# Fitting an antibody to a mixed-charge site on RNA polymerase subunit epsilon

This site places arginines directly beside a glutamate, with exposed strand backbone, leucines and further acidic groups nearby. A binder has to meet both kinds of charge at close range and compensate the polar groups it removes from water. The target is DNA-directed RNA polymerase subunit epsilon from Lactobacillus acidophilus, and the binder is an antibody Fv.

Target sequence: MIYKVLYQKDKIVNPRRETTQTLYMEADNMVEARTMVEDNTPYNIELIQELTGNSLTYEKEHADFKLTKFDKK

Starting design: VH: EVQLVQSGAEVKKPGSSVKVSCKASGYTFSTEWISWVRQAPGQGLEWMGEILPGLGKTYYAQKFQGRVTITADESTSTAYMELSSLRSEDTAVYYCAREPLEGGPKKGYWGQGTLVTVSS VL: NFMLTQPHSVSESPGKTVTISCTRSSGFIIDSDVQWYQQRPGSAPTTVIYRDDKRPSGVPDRFSGSIDSSSNSASLTISGLKTEDEADYYCQSSDLSIDSSVFGGGTKLTVL

A model of the two together, with the target as the first chain:
Amino acid sequence: MIYKVLYQKDKIVNPRRETTQTLYMEADNMVEARTMVEDNTPYNIELIQELTGNSLTYEKEHADFKLTKFDKK
Amino acid sequence: EVQLVQSGAEVKKPGSSVKVSCKASGYTFSTEWISWVRQAPGQGLEWMGEILPGLGKTYYAQKFQGRVTITADESTSTAYMELSSLRSEDTAVYYCAREPLEGGPKKGYWGQGTLVTVSS
Amino acid sequence: NFMLTQPHSVSESPGKTVTISCTRSSGFIIDSDVQWYQQRPGSAPTTVIYRDDKRPSGVPDRFSGSIDSSSNSASLTISGLKTEDEADYYCQSSDLSIDSSVFGGGTKLTVL
Repeated sequence: MIYKVLYQKDKIVNPRRETTQTLYMEADNMVEARTMVEDNTPYNIELIQELTGNSLTYEKEHADFKLTKFDKK
Repeated sequence: EVQLVQSGAEVKKPGSSVKVSCKASGYTFSTEWISWVRQAPGQGLEWMGEILPGLGKTYYAQKFQGRVTITADESTSTAYMELSSLRSEDTAVYYCAREPLEGGPKKGYWGQGTLVTVSS
Repeated sequence: NFMLTQPHSVSESPGKTVTISCTRSSGFIIDSDVQWYQQRPGSAPTTVIYRDDKRPSGVPDRFSGSIDSSSNSASLTISGLKTEDEADYYCQSSDLSIDSSVFGGGTKLTVL
């Protein structure tokens, strides 16, 4: 499944519009997506949402859509 | 095609409230910040607040704290701004906006604006 | 709390370059990202620069943003001026101490 992740680069930064970052990733479910980000980055996660159907098509067309892959540890 | 379509103009009396709607289409509503900005006649832009619909996180300008409430309904892809205890100074065009994000969508969109006139 | 100060008006001829300044009154300009907006008469604003120097899709590359830490300011530069660039321009940044956003007073650009 494809997930869109909104985050701040630093865990001490409150969610803010102008500093919000986006990444896209594959995971089997929401819990795995969150765990992979938490284990591999210092990011402060704002929101994780599965992309399907029209939402996935929109993001592929209008964003820098690139799947981020995390190394196994 | 992204659109932000706002509710129509309103004429209000001092002391009442107004609730302006902003219906979004053509993008992933829950994962994009919506900002509210107003502009009094002949004046500059004034930030009122913002919301991330999927999180429900809001920020409000200190000037409006206690008078403004910003909400979002994910099922209808609609954001709302409610301003209470209206005064004549609240006469303005009210805009909603969705801005570009780093790593995400690269284009900003603004609603057409909603004129709110507060008069006795 | 801080203010963002812009010149009230600037003017320049078609084909020339103009720079609109945005000076932060307290704290540091580098503490938060700066956005720039264009508003033509009778229209809603549009974003021309976000995060200091990035152009949204569809904004011409003759629009550029920059930061000058020594003067505590941001600048919007428009090269190759066209008559369609005649508009009001606003800078915006966040005040992290109160979780709020601040607009500059706006600059009227006239293209003569």

All structures and outcomes described here are computed predictions, and none comes from an experiment. Antibody residues carry H: for the heavy chain or L: for the light chain and are numbered sequentially along each. Residues without a prefix belong to the target.

At the start, H:W33 lies against P15, R16, R17 and T20. Salt bridges join H:E32 to K4, H:E50 to R17 and L:D99 to R16, while CDR-H3 reaches T22, Y58 and D64.

## 1. H:E102->R

What does reversing a CDR-H3 charge with H:E102->R do?

Predicted affinity increases, and this candidate becomes the current lead. Arginine keeps the glutamate's packing against Q21 and backbone pairing with T22, and its backbone adds a further hydrogen bond to T22. H:S35 loses its bond to R17. A positive side chain may suit the neighbourhood of E18 better than an acid does.

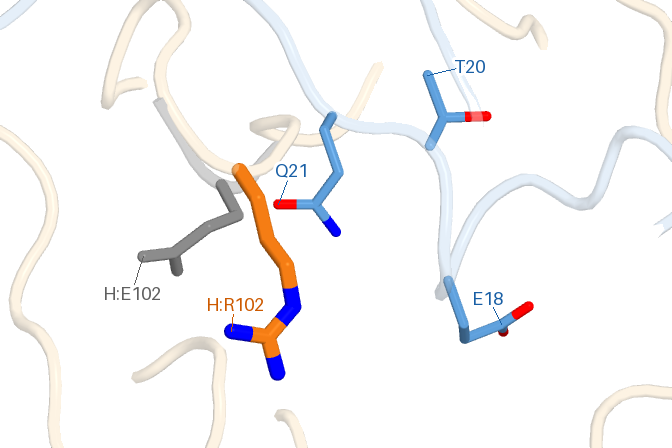
H:E102->R is shown with the old side chain in gray, the new one in orange, and target E18, T20 and Q21 in blue. Only one of the repeated predictions is pictured each time, with dashes for its possible hydrogen bonds; only those that persist from model to model count as bonds in the text.

## 2. L:D99->G

How does L:D99->G in CDR-L3 fare?

It underperforms the current lead in silico and is dropped. Aspartate lies against R16 and forms a salt bridge with it, whereas glycine scarcely reaches it. New contacts from H:K57 to N14 and P15 apparently do not make up the loss.

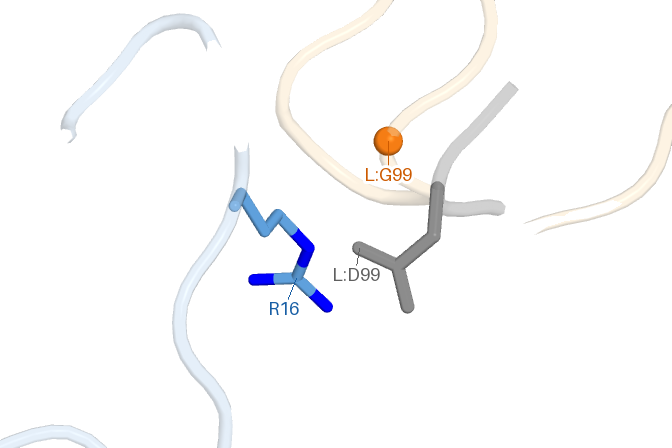
L:D99->G is shown beside target R16.

## 3. L:S94->R

What follows from L:S94->R, also in CDR-L3?

The candidate is a poorer predicted binder, so the lead stands. Serine's hydrogen bond to E18 becomes a salt bridge, but the arginine also presses against the positive R17. The pose shifts, and H:W33 loses its R16 packing and T20 bond. Bulk and repulsion probably outweigh the new charge pair.

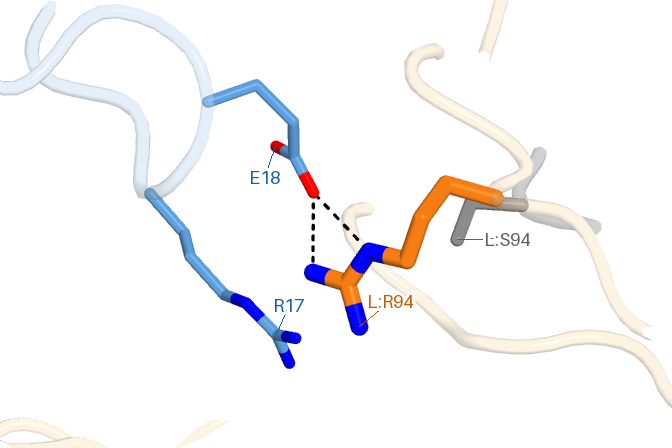
L:S94->R is shown near target R17 and E18, with the old binder laid onto the new pose.

## 4. H:R102->D, H:P105->V, H:K106->L and L:D99->G

How do H:R102->D, H:P105->V and H:K106->L in CDR-H3 work together with L:D99->G?

Predicted affinity decreases slightly, and none is kept. H:D102 lacks the extra T22 bond, and valine only grazes Y58, E59 and H62, where proline sits closely. The salt bridges to D64 and R16 disappear, although leucine rests against A63 and D64. No single change can be blamed.

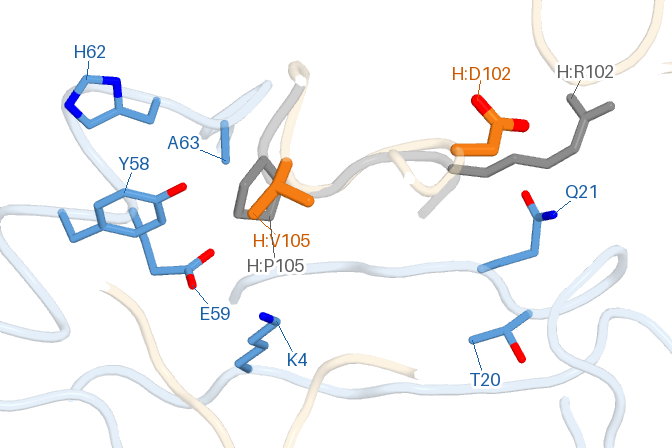
H:P105->V and H:R102->D are shown among target residues including Q21, Y58, E59 and H62.

## 5. Serines in CDR-H3

What happens with H:G103->S, H:G104->S, H:P105->S and H:K106->S?

This candidate is expected to be a weaker binder and is set aside. H:S104 gains hydrogen bonds to K4, Y24 and E59, while position 103 stays marginal. The proline's packing and the lysine's bridge to D64 are lost. The new bonds may repay little because they replace bonds to water.

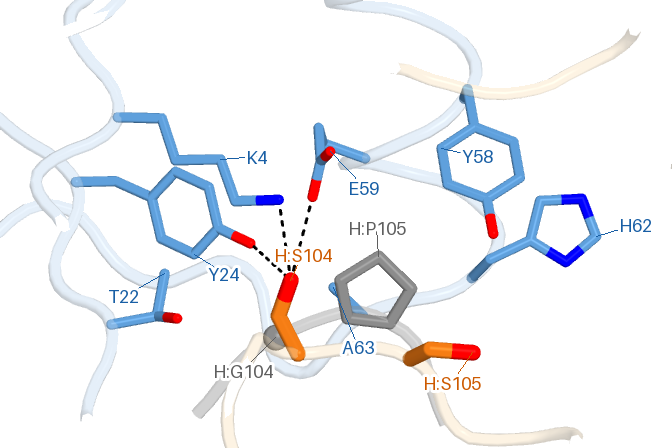
H:G104->S and H:P105->S are shown with target residues including K4, Y24, Y58 and E59.

## 6. H:T28->S, H:K57->R, L:F28->I and L:S100->D

What is the combined effect of H:T28->S, H:K57->R, L:F28->I and L:S100->D?

The combination outperforms the current lead in silico, and all four changes carry forward. In CDR-H1, H:S28 gains a hydrogen bond to Q49. In CDR-H2, H:R57 lies against P15 and forms a salt bridge with E46, where lysine only brushes P15. L:D100 just reaches R16, and L:I28 makes no lasting contact. The new heavy-chain interactions are plausible contributors, but none is tested alone.

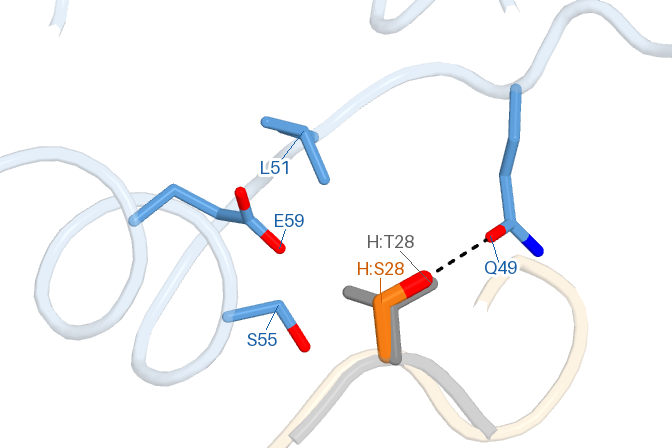
H:T28->S is shown with target Q49, L51, S55 and E59.

## 7. H:L55->K

Does H:L55->K in CDR-H2 alter the prediction?

Predicted affinity stays about the same, and leucine remains. Leucine rests against E46, while lysine hardly touches it and forms no salt bridge. An opposite charge nearby does not guarantee a pair.

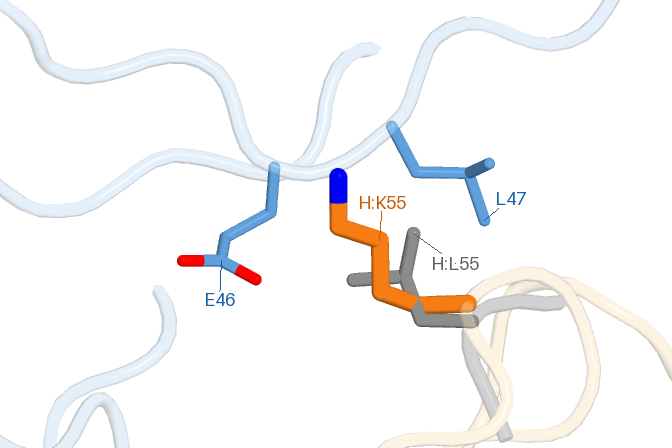
H:L55->K is shown beside target E46 and L47.

## 8. H:S28->T, H:W33->Y, H:G104->S and L:S94->N

Where do H:S28->T, H:W33->Y, H:G104->S and L:S94->N leave the design?

It is roughly level with the current lead in silico, so the lead stays. Tyrosine keeps tryptophan's contact with R17 but gives up R16 and T20. H:S104 gains hydrogen bonds to K4 and T22, L:N94 bonds to E18, and H:T28 trades Q49 for L51 and S55. Gains and losses may cancel.

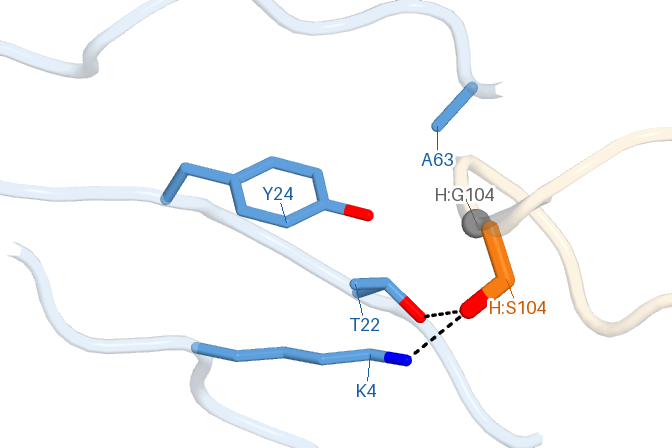
H:G104->S is shown with target K4, T22, Y24 and A63.

## 9. H:R102->E

What does restoring the original residue with H:R102->E do in this setting?

Predicted affinity decreases, and arginine stays. Glutamate preserves the Q21 packing and T22 backbone pairing, but loses the extra T22 bond and the hydrogen bond that arginine now makes to the E18 backbone. A carboxylate cannot donate to a backbone carbonyl, which may explain part of the difference.

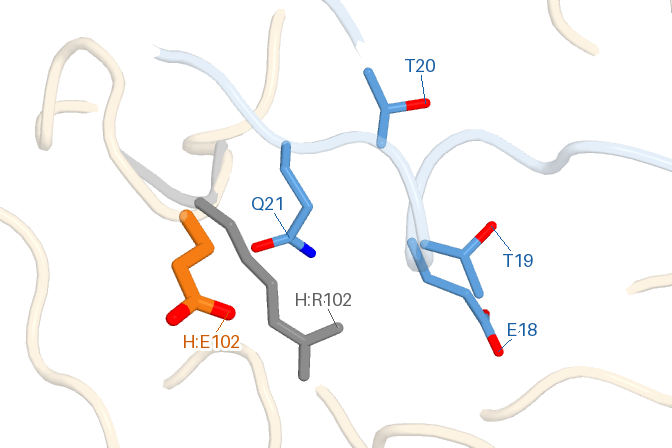
H:R102->E is shown near target E18, T19, T20 and Q21.

## 10. H:R57->Y, H:R102->S, L:D31->Y and L:D100->W

How does a candidate with H:R57->Y, H:R102->S, L:D31->Y and L:D100->W compare?

It is a far poorer predicted binder and is discarded. H:Y57 keeps the P15 packing but offers E46 a hydrogen bond in place of a salt bridge. H:S102 bonds to Q21 yet loses the E18 bond and the extra T22 bond. Neither light-chain aromatic finds a stable contact. Removing both arginines may be costly, though the changes cannot be separated.

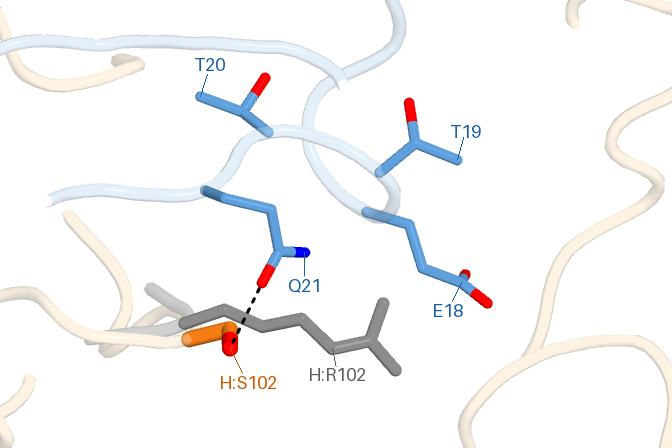
H:R102->S is shown near target E18, T19, T20 and Q21.

## 11. H:L52->F

What comes of enlarging a CDR-H2 side chain with H:L52->F?

The candidate is expected to bind about as well as the current lead and is not adopted. Phenylalanine keeps the contact with target L6 and also reaches L47. This hydrophobic patch seems to accept a ring without rewarding it.

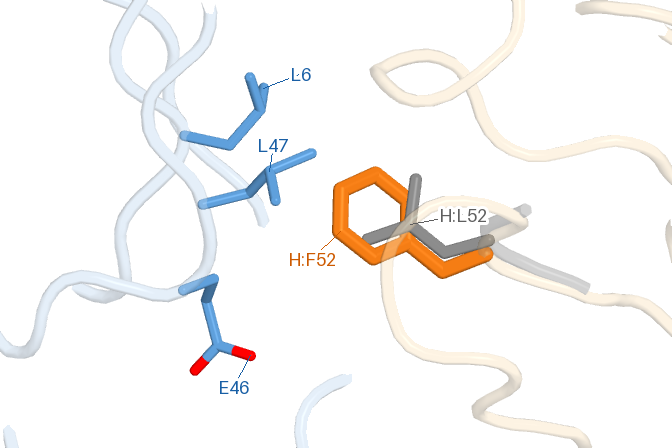
H:L52->F is shown with target L6, E46 and L47.

## 12. H:K107->V

How does the design respond to H:K107->V in CDR-H3?

Predicted affinity is essentially unchanged, and lysine stays. Lysine only skims Y58, whereas valine settles against H62. Elsewhere, H:R57 loses its P15 packing and E46 salt bridge, so these are either offset or not decisive.

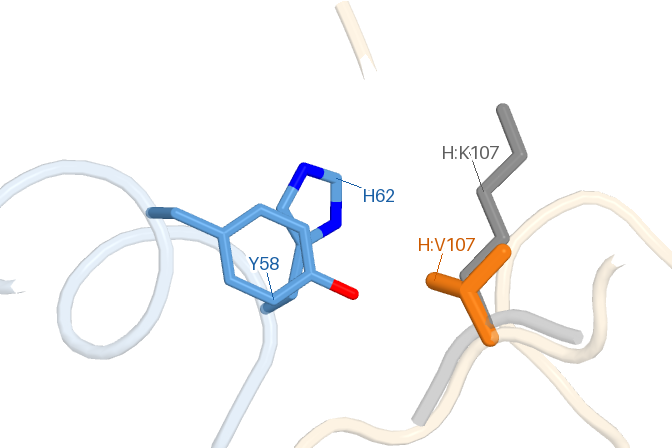
H:K107->V is shown beside target Y58 and H62.

## 13. H:W33->E, H:G103->N, L:S32->R and L:S94->R

What results from combining H:W33->E, H:G103->N, L:S32->R and L:S94->R?

The set underperforms in silico, leaving the lead in place. H:E33 forms a salt bridge with R17, L:R94 forms one with E18, and H:N103 engages T22, Y24 and the D64 backbone. However, tryptophan's contacts with R16 and T20 vanish, as does the bond from L:S32 to E18. The broad aromatic surface may be worth more than the new pairs, and L:S94->R, unfavorable alone earlier, may also contribute.

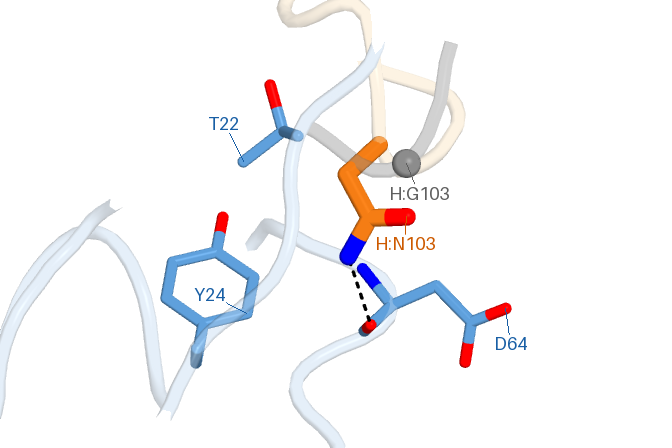
H:G103->N is shown with target T22, Y24 and D64.

## 14. H:K106->S

What does H:K106->S do on its own?

It gives a comparable predicted binder, and the lead is retained. Serine gives up the D64 salt bridge but keeps the backbone pairing with H62. The bridge therefore looks dispensable, which hints that candidate 5 suffers for other reasons.

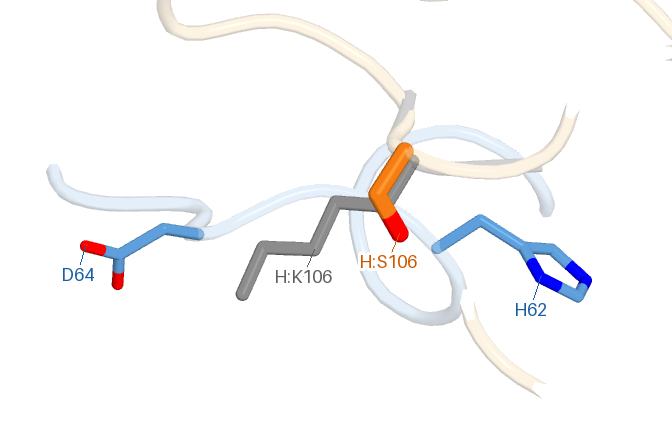
H:K106->S is shown beside target H62 and D64.

## 15. L:D99->G

How does L:D99->G fare on the current lead?

Predicted affinity increases, making this the new lead. Unlike in candidate 2, the aspartate being replaced touches R16 without forming a salt bridge, so there is probably less to lose. With glycine, framework H:W47 packs against R16, and the backbones of L:L96 and L:S97 hydrogen-bond to N14. Glycine may let the loop settle closer. The neighbouring L:D100, acquired in candidate 6, could be what makes this acid expendable, but that is untested.

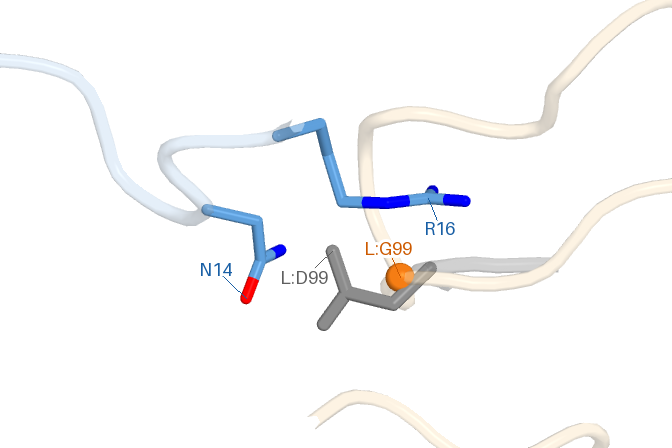
L:D99->G is shown with target N14 and R16.

## 16. H:R102->E

With L:G99 in place, what does H:R102->E do?

The candidate is probably a poorer predicted binder, and arginine is kept. The bond to the E18 backbone and the extra T22 bond are lost again, and H:P100 loses its backbone bond to R17. Though less certain, the outcome agrees with the earlier comparisons.

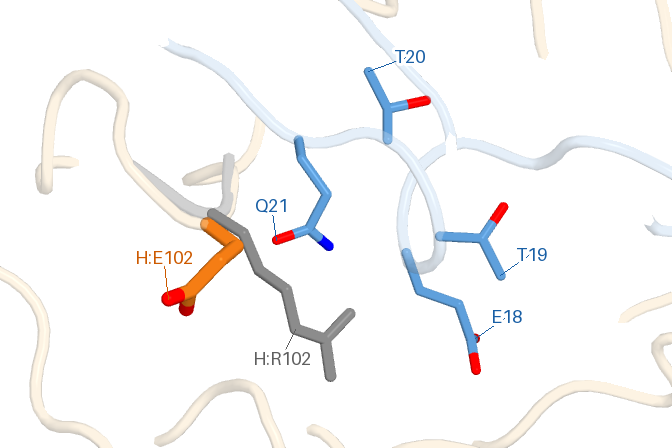
H:R102->E is shown alongside target E18, T19, T20 and Q21.

## The resulting design

Candidate 15 is the best overall and is expected to be a far stronger binder than the starting design, with a confidently modelled interface. It carries H:T28->S, H:K57->R, H:E102->R, L:F28->I, L:D99->G and L:S100->D.

Final sequence: VH: EVQLVQSGAEVKKPGSSVKVSCKASGYSFSTEWISWVRQAPGQGLEWMGEILPGLGRTYYAQKFQGRVTITADESTSTAYMELSSLRSEDTAVYYCAREPLRGGPKKGYWGQGTLVTVSS VL: NFMLTQPHSVSESPGKTVTISCTRSSGIIIDSDVQWYQQRPGSAPTTVIYRDDKRPSGVPDRFSGSIDSSSNSASLTISGLKTEDEADYYCQSSDLSIGDSVFGGGTKLTVL

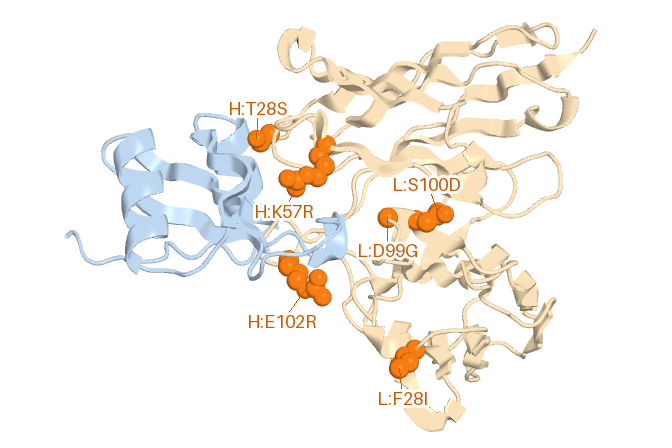
The whole final complex is shown with the target in pale blue, the binder in pale orange, and side chains that differ from the start as orange spheres.

## What this target wants from a binder

The predictions favor aromatic surfaces around N14 to R17, supplied by H:W33, H:W47 and H:Y59, with acids paired to the target's bases: H:E50 with R16 and H:E32 with K4. Small hydrogen-bonding residues at L:32 and L:94 suit E18. H:T31 and a hydrophobic residue at H:52 cover the patch around target L6, while H:Y27, H:R98 and H:P105 lie against Y58.

The best-supported preference is arginine over glutamate at H:102, where the main chain pairs with T22 and the side chain can reach the E18 backbone. Arginine at H:57 complements E46, though its benefit is not isolated. H:106 holds H62 through its backbone and tolerates serine. Glycine at L:99 is favored only in the later setting, where aspartate no longer bridges to R16.

The predictions argue against an acid at H:102, arginine at L:94 beside R17, and combinations that give up the packing of H:P105 or the aromatic ring at H:33. An added salt bridge or hydrogen bond does not reliably raise predicted affinity here, so each must be weighed against the contacts it displaces.